Replacements in a minibinder against a MarR family regulator

The binder covered a stretch of helix, the neighbouring strands and several loops on a MarR family transcriptional regulator from Hyphomicrobiaceae. This surface mixed charged side chains with small and medium-sized hydrophobic ones.

Target sequence: MSQSSLSPAELESAIHMLHRAGQCADDLFSAGVEHAQLTPRQYIVLRCAASSEGASQTDLVDATGIDRSTLADIVRRLVERGYLGRERKRRASGLYGVQVRRESVEVLASTQPITESCERQLLDAVAPGDREAFLRSLRSIVTTFGPISSARVASKTAQPSGDDASGPDEIKARPATASANLNV

Starting binder, 66 residues long: PTLEEMADNVQSAQGKMTKVLYNAVVTKRQTGGEPAERAARIEKLALEVLDELDALEADLERAIAQ

Folding the sequences together gives this model.
């Protein structure tokens, strides 16, 4: 007869389970796209940029939920790899935008079906009748606690949810726990 | 239009043509037969247009720098 040293409630706290589920999602993505050599956050930023014509970095912050300094570092790295262009010249409307370069087309085209399959695999763990409620609950959390929903600005220069302060250039050496916290 | 406006328009065209390229590559990868063959030709044409748009952007940037 064995006894667990942790209660079921401790193992299933909402915060703990969100961290674990996020880690599982990251592991699915990484396993599916290892040849692309993109982290989940790098792929999300690249995909968001590809979905728009000239999204600003502010637009990308809003779309991804990644804090501004981390997003700028991701954009810089994607520019260095040739996947994104540098900031656009002044547009006729006076706005800058980040543009996807042709060099990223193959990685985006080859990765999209894999990420769609990863998404399907993740949702297969949720009973079919629960999937819409599950996604709605996730959206509610993101909407309630996401970036720029209140006037709390000064504390965002620190890592508020355990994200490291380093850029994403340690992709191959980082422990899995660092990648479990994908968003703000 | 000013030279800067012309350069902005070239950059907009580059973005649109990159989307054409992406859609062609996706179609080529996900189909076979005549759809895939036509997508491959569109891919080639889009890359040629992007080459020329890149060259035109460079020409305009040199003119702006004067």
């Amino acid at each position: 007869m064995s006894q667990s040293s942790l209660s079921p409630a401790e193992l299933e706290s909402a915060i703990h389970m969100l961290h674990r589920a996020g880690q599982c999602a990251d592991d699915l993505f990484s396993a599916g796209v290892e040849h692309a050599q993109l982290t989940p956050r790098q792929y999300i930023v690249l995909r968001c940029a590809a979905s728009s014509e000239g999204a600003s970095q502010t637009d990308l912050v809003d779309a991804t939920g990644i804090d501004r300094s981390t997003l700028a570092d991701i954009v810089r790295r994607l520019v260095e790899r040739g996947y994104l262009g540098r900031e656009r010249k002044r547009r006729a409307s006076g706005l800058y935008g980040v543009q996807v370069r042709r060099e990223s087309v193959e990685v985006l085209a080859s990765t999209q079906p894999i990420t769609e399959s990863c998404e399907r695999q993740l949702l297969d763990a949720v009973a079919p009748g629960d999937r819409e409620a599950f996604l709605r609950s996730l959206r509610s959390i993101v909407t309630t606690f996401g970036p720029i929903s209140s006037a709390r600005v000064a504390s965002k220069t620190a890592q508020p949810s355990g994200d490291d302060a380093s850029g994403p250039d340690e992709i191959k050496a980082r422990p899995a726990t660092a990648s479990a916290n994908l968003n703000v | 239009p000013t030279l800067e406006e012309m350069a902005d328009n070239v950059q907009s065209a580059q973005g649109k043509m990159t989307k054409v390229l992406y859609n062609a590559v996706v179609t080529k990868r996900q189909t076979g037969g005549e759809p895939a063959e036509r997508a491959a030709r569109i891919e080639k044409l889009a890359l040629e247009v992007l080459d020329e748009l890149d060259a035109l952007e460079a020409d305009l940037e040199r003119a702006i720098a004067q």

All structures and binding outcomes here were computed, and none was measured. Each round altered the best binder so far, called the parent sequence, and was compared with it.

The first round put alanine in place of Thr18, a residue of the binder's first helix that grazed the target's Val100, Arg101, Arg102 and Val105. The replacement seemed to leave predicted affinity intact, and was not kept. Alanine grazed the same residues. The binder shifted, gaining contacts such as a salt bridge from its Glu5 to the target's Lys89 and losing others along the target helix, so the changes may have cancelled.

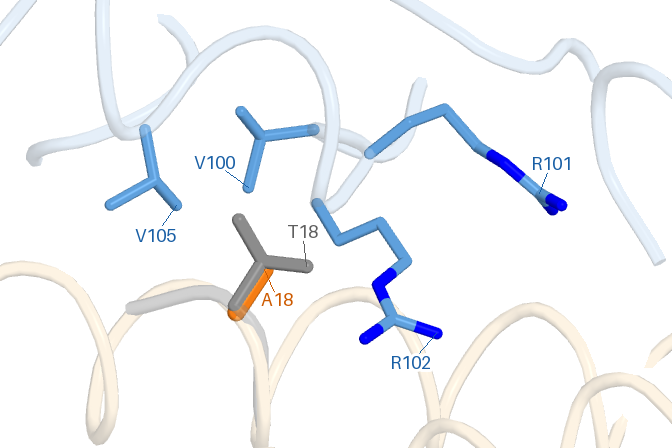
Alanine in place of Thr18 near the target's Val100, Arg101, Arg102 and Val105, with the old side chain gray, the new one orange and target residues blue. Throughout, dashed lines are the polar contacts of just the one model drawn; a bond that most other predictions lack is treated as absent in the text.

Next came alanine in place of Val25, which rested against the target's Val105 and Ala109 from the first helix. Predicted binding after this replacement was reduced, and valine stayed. Alanine hardly reached either residue, suggesting that the branched side chain was needed to fill this hydrophobic space.

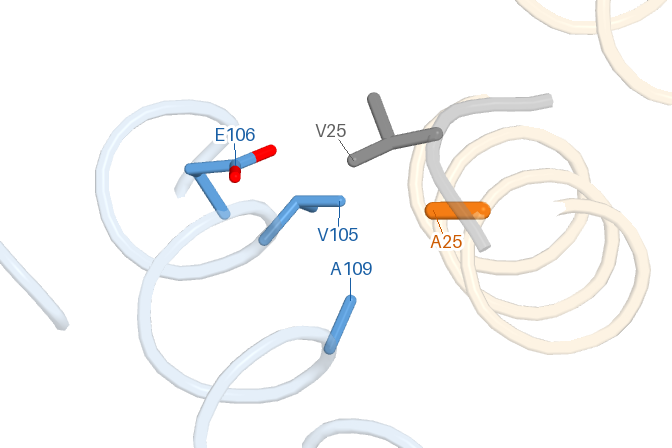
Alanine in place of Val25, with the target's Val105, Glu106 and Ala109.

The third round combined aspartate in place of Glu4 with glutamate in place of Gln14, both in the first helix. Glu4 had no lasting target contact, and Gln14 brushed the target's Gln99. Modelled binding with the pair improved, and this became the parent sequence. Asp4 formed a salt bridge with the target's Arg88, Glu14 still only brushed Gln99, and the binder's Gln11 gained hydrogen bonds to the backbone of target residues Arg86 and Arg88. Better anchoring around Arg88 was a plausible cause, though neither replacement was tested alone.

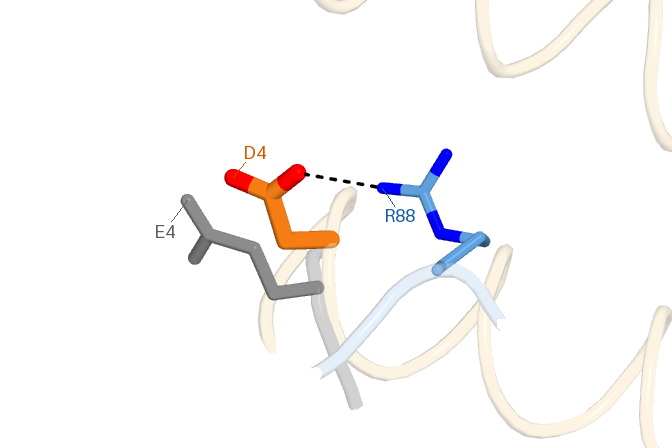
Aspartate in place of Glu4, with the target's Arg88.

Glutamate was then tried in place of Thr18, which by now lay against the target's Val100 and Arg101. In this variant the binder's predicted hold was far weaker, and the parent sequence stood. No reliable binding arrangement emerged. Since alanine had been tolerated, the site probably lacked room for a longer, charged side chain, despite the arginines nearby.

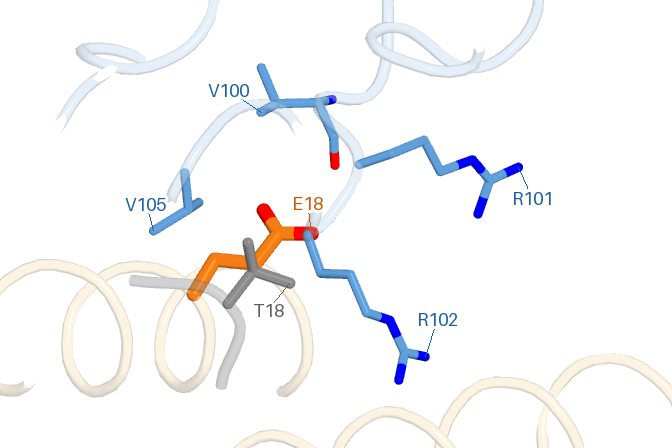
Glutamate in place of Thr18, with the target's Val100, Arg101, Arg102 and Val105.

The fifth round paired threonine in place of Lys16, in the first helix, with glutamate in place of Leu50, in the second. Lys16 skimmed the target's Glu53, while Leu50 lay against the target's Arg102 and hydrogen-bonded to it through the backbone. The binder was now predicted to bind much less readily, and both replacements were dropped. Thr16 made no lasting contact. Glu50 formed a salt bridge with Arg102 but lacked the backbone bond, and the binder's Asp4, Ala7 and Asp8 lost contacts with the target's Arg88. Those losses may have outweighed the new charge pair, but the blame could not be divided between the replacements.

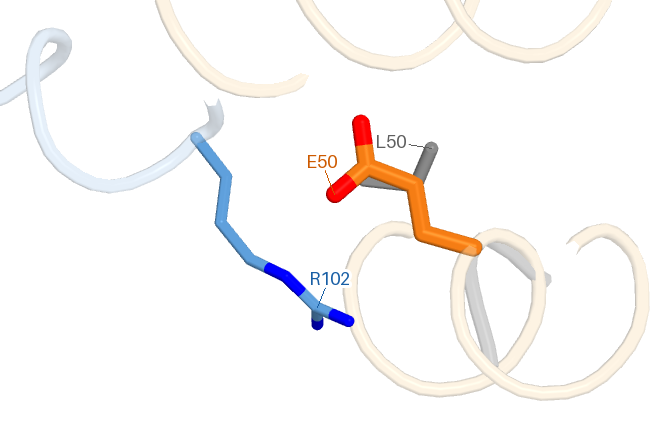
Glutamate in place of Leu50, with the target's Arg102.

Proline in place of Asp8 followed. This first-helix aspartate formed salt bridges with the target's Arg88 and Lys89. With the parent sequence as the baseline, proline lowered predicted affinity and was set aside. It made no stable contact, and the binder's Asp4, Ala7 and Gln11 also lost interactions with Arg88. Removing the negative charge probably mattered, and proline may have distorted the helix too.

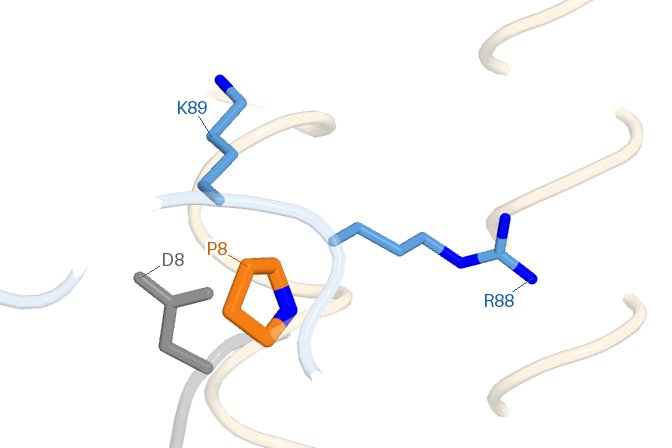
Proline in place of Asp8, with the target's Arg88 and Lys89.

The seventh round brought isoleucine in place of Glu5, which had no regular target partner, and serine in place of Asp51, which formed a salt bridge from the second helix to the target's Arg102. Together they seemed to diminish predicted affinity sharply, and neither was kept. Ile5 grazed the target's Ala92, Ser51 offered Arg102 only a hydrogen bond, and the binder's Asp4, Ala7 and Asp8 lost contacts with the target's Arg88. Weaker charge pairing at both arginines could explain the result, without showing which replacement mattered more.

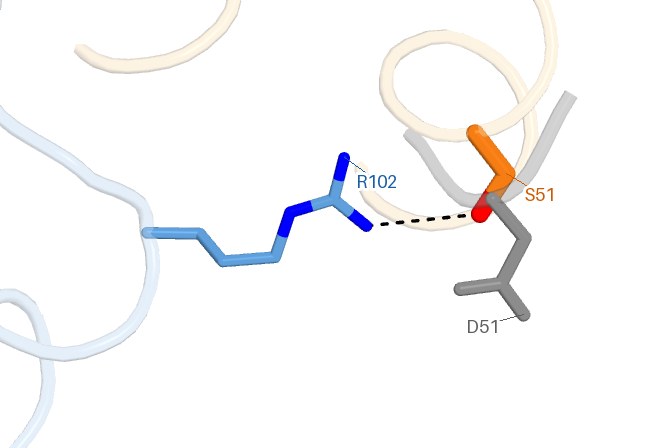
Serine in place of Asp51, with the target's Arg102.

Arginine was next put in place of Glu57, a second-helix residue in glancing contact with the target's Arg88. Predicted binding afterwards was essentially unchanged, so the parent sequence remained. Arg57 sat near the like charge of the target's Arg101 with no evident penalty, suggesting that the original negative charge contributed little.

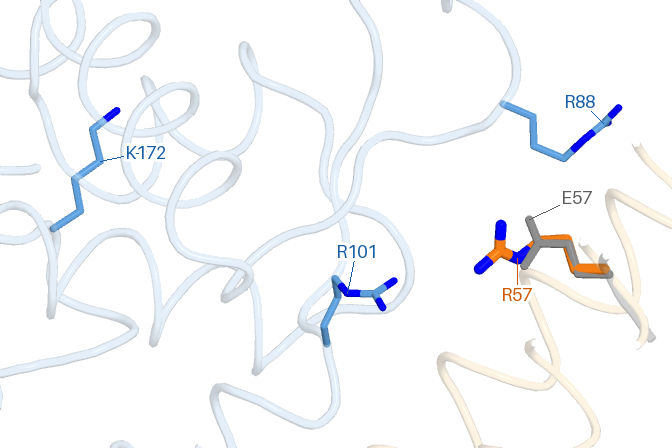
Arginine in place of Glu57, with the target's Arg88, Arg101 and Lys172.

The ninth round placed glutamine in place of Arg29. From the first helix, this arginine formed a salt bridge with the target's Glu106 and lay along its Ala109 and Ser110. Modelled binding with glutamine worsened, and arginine stayed. Gln29 merely brushed Ala109, and the binder's Val26 lost its contact with that residue. The shorter, neutral side chain apparently supplied neither the charge nor the reach.

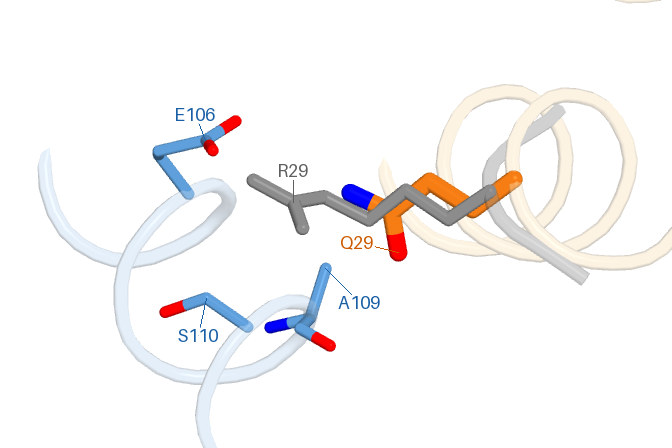
Glutamine in place of Arg29, with the target's Glu106, Ala109 and Ser110.

Leucine in place of Arg29 altered the same site opposite the target's Glu106, Ala109 and Ser110. In the leucine variant the binder's predicted hold was weaker, and it was discarded. Leucine did settle against Ala109, but the salt bridge and the Ser110 contact were gone. Taken with glutamine, this suggested that touching Ala109 could not substitute for a long, positive side chain.

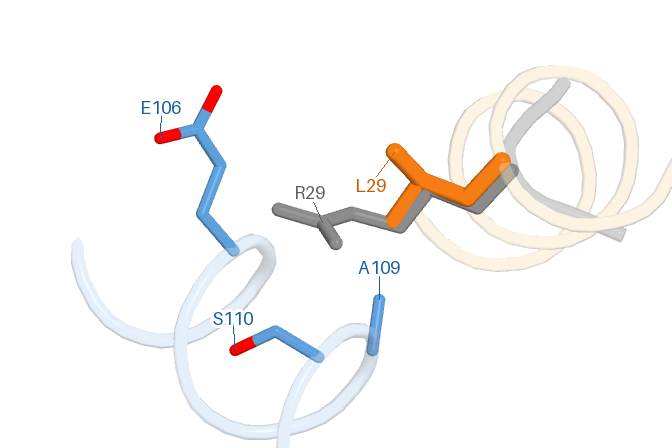
Leucine in place of Arg29, with the target's Glu106, Ala109 and Ser110.

Then came glutamine in place of Asp51, salt-bridge partner of the target's Arg102, with no other replacement. The binder was now expected to bind less readily, and aspartate was retained. Gln51 found no lasting partner, and the binder's Leu50 lost its backbone hydrogen bond to Arg102. The aspartate's charge probably helped hold that arginine in position for neighbouring contacts.

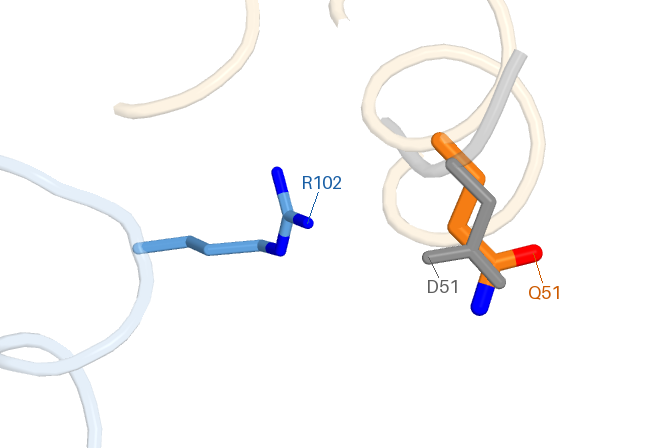
Glutamine in place of Asp51, with the target's Arg102.

The twelfth round tried asparagine in place of Gln11. This first-helix glutamine hydrogen-bonded to the backbone of the target's Arg86 and Arg88, lay against Glu87 and Arg88, and made a backbone hydrogen bond to the target's Gln99. Relative to the parent sequence, asparagine kept predicted affinity at about baseline and was not adopted. It retained only the interactions with Arg88, while the binder's Asp4 gained a backbone hydrogen bond to that residue. A shorter amide apparently sufficed.

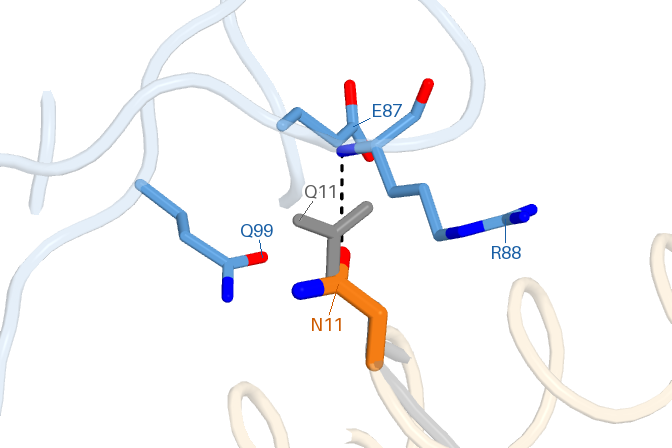
Asparagine in place of Gln11, with the target's Glu87, Arg88 and Gln99.

Phenylalanine in place of Glu57 returned to the second-helix residue that skimmed the target's Arg88. It seemed to enhance predicted affinity, and the variant became the parent sequence. The ring lay against Arg88, while the binder's Gln11 gave up its close packing with that arginine. Aromatic faces pair well with arginine side chains, which may explain a gain that reversing the charge had not produced.

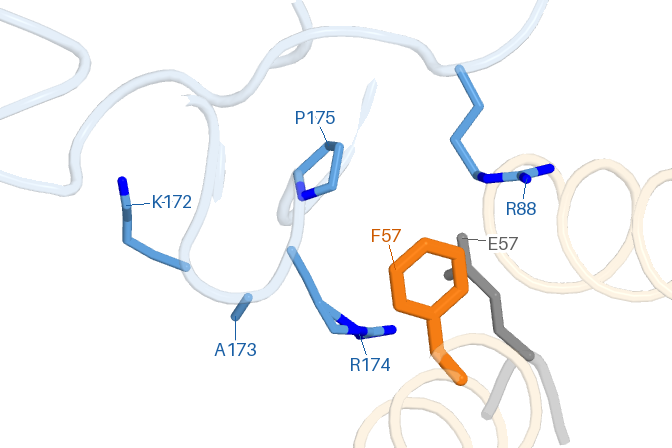
Phenylalanine in place of Glu57, with the target's Arg88 and residues Lys172 to Pro175.

The fourteenth round put tryptophan in place of Leu47, a second-helix residue at the fringe of the target's Arg102. Predicted binding after the replacement was greatly reduced, and leucine stayed. The complex could not be modelled with confidence. Leucine's slight contact did not explain so large a loss; the bulky ring may have crowded the interface or the binder's own helices.

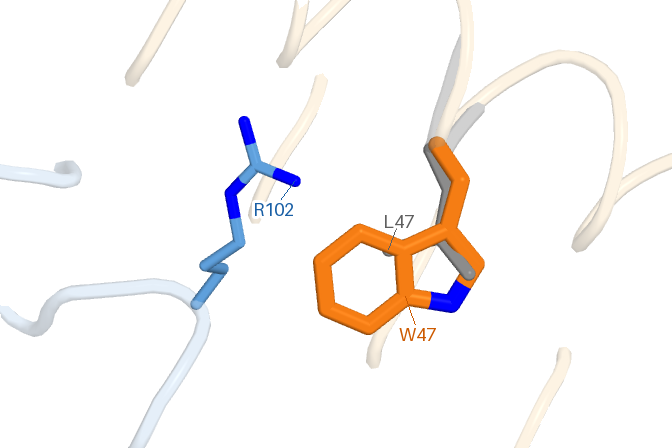
Tryptophan in place of Leu47, with the target's Arg102.

Leucine was then put in place of Asp8, which formed a salt bridge with the target's Arg88 and rested against its Lys89. Modelled binding with leucine worsened severely, and the parent sequence was kept. Again no dependable arrangement was found. Leucine suits helices, so this result and the proline one together pointed to a need for negative charge beside these basic residues.

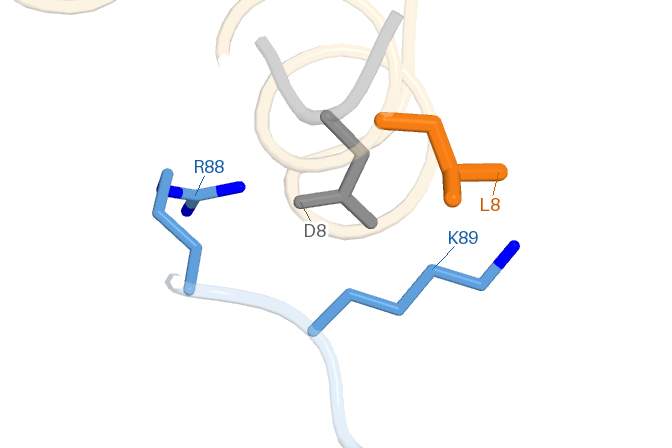
Leucine in place of Asp8, with the target's Arg88 and Lys89.

The sixteenth round introduced leucine in place of Gln11, which still hydrogen-bonded to the backbone of the target's Arg86 and Arg88 and lay against Glu87. In this variant the binder's predicted hold was much weaker, and glutamine stayed. Leucine nestled against the target's Arg88 and Tyr96 and made a backbone hydrogen bond to Gln99, but the binder shifted, its Ala7 and Asp8 losing packing with Arg88 and Lys89 respectively. Because asparagine had been tolerated, the missing feature was probably a side chain able to hydrogen-bond to the target backbone.

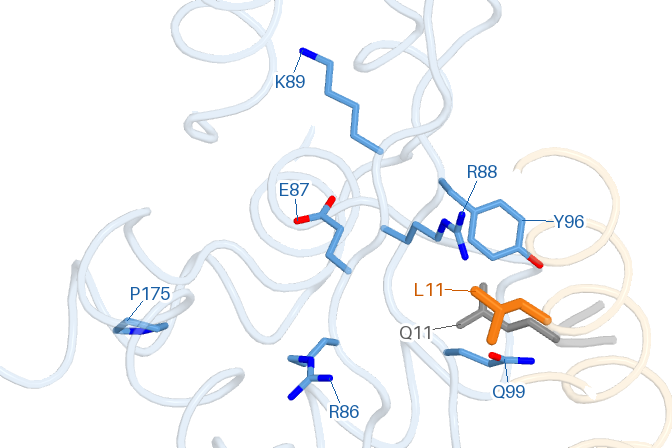
Leucine in place of Gln11, with target residues including Arg86, Glu87, Arg88, Tyr96 and Gln99.

Tyrosine in place of Asp54 changed another second-helix residue that formed a salt bridge with the target's Arg102. The binder was now predicted to bind less readily, and the replacement was dropped. Tyrosine lay against the target's Arg101 and Arg102 and hydrogen-bonded to the latter's backbone. However, the binder's Leu50 lost its backbone bond to Arg102, and its Asp8 lost packing with the target's Lys89. Here an aromatic ring apparently could not repay a lost salt bridge.

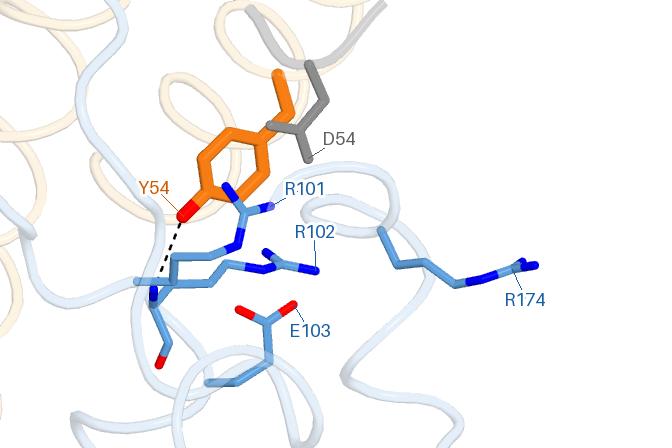
Tyrosine in place of Asp54, with the target's Arg101, Arg102, Glu103 and Arg174.

The eighteenth round put serine in place of Gly15, a first-helix residue without a lasting target contact. Against the parent sequence, serine raised predicted affinity and was carried forward. It only grazed the target's Gln99, but the binder's Glu14 gained a hydrogen bond to Gln99 and its Tyr22 gained one to the target's Arg47. The benefit was probably indirect, perhaps because replacing flexible glycine steadied the helix.

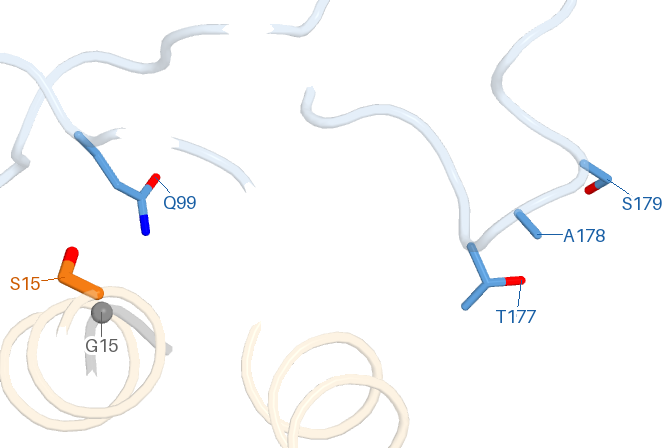
Serine in place of Gly15, with the target's Gln99, Thr177, Ala178 and Ser179.

That variant was the best overall, carrying Asp4, Glu14, Ser15 and Phe57. Its interface was modelled with confidence, and its predicted binding was far better than that of the starting binder.

Final binder: PTLDEMADNVQSAESKMTKVLYNAVVTKRQTGGEPAERAARIEKLALEVLDELDALFADLERAIAQ

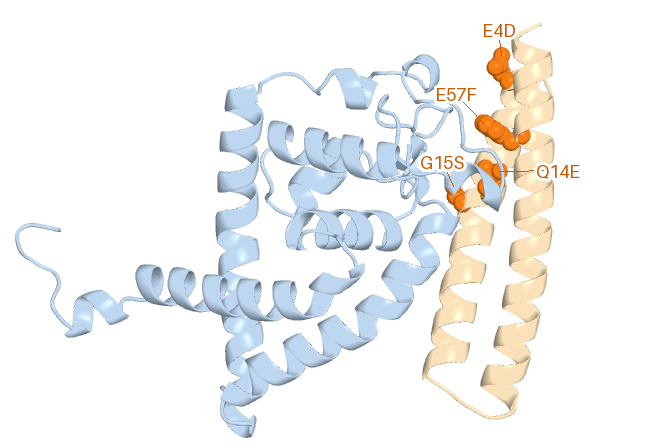
The final complex, with the target pale blue, the binder pale orange and side chains that differ from the start shown as orange spheres.

Overall, the predictions favored acidic residues facing the target's Arg88 and Arg102. Arg88 formed salt bridges with the binder's Asp4, Asp8 and Glu61 and accepted an aromatic ring from position 57. Arg102 preferred aspartate at binder positions 51 and 54, beside Leu50. Binder position 11 needed an amide able to bond to the target backbone, and position 15 did better with serine than glycine.

Along the target helix, the predictions favored arginine at binder position 29, opposite Glu106, and valine over alanine at position 25, against Val105. The binder's Leu21 and Tyr22 also covered this hydrophobic patch, and its Lys19 bonded to the backbone of the target's Ala50 and Ser52, though none was varied. The changes to avoid were removing the charge at binder positions 8, 29, 51 or 54, making position 11 hydrophobic, putting glutamate at position 18, where small side chains fitted, and putting a bulky ring at position 47.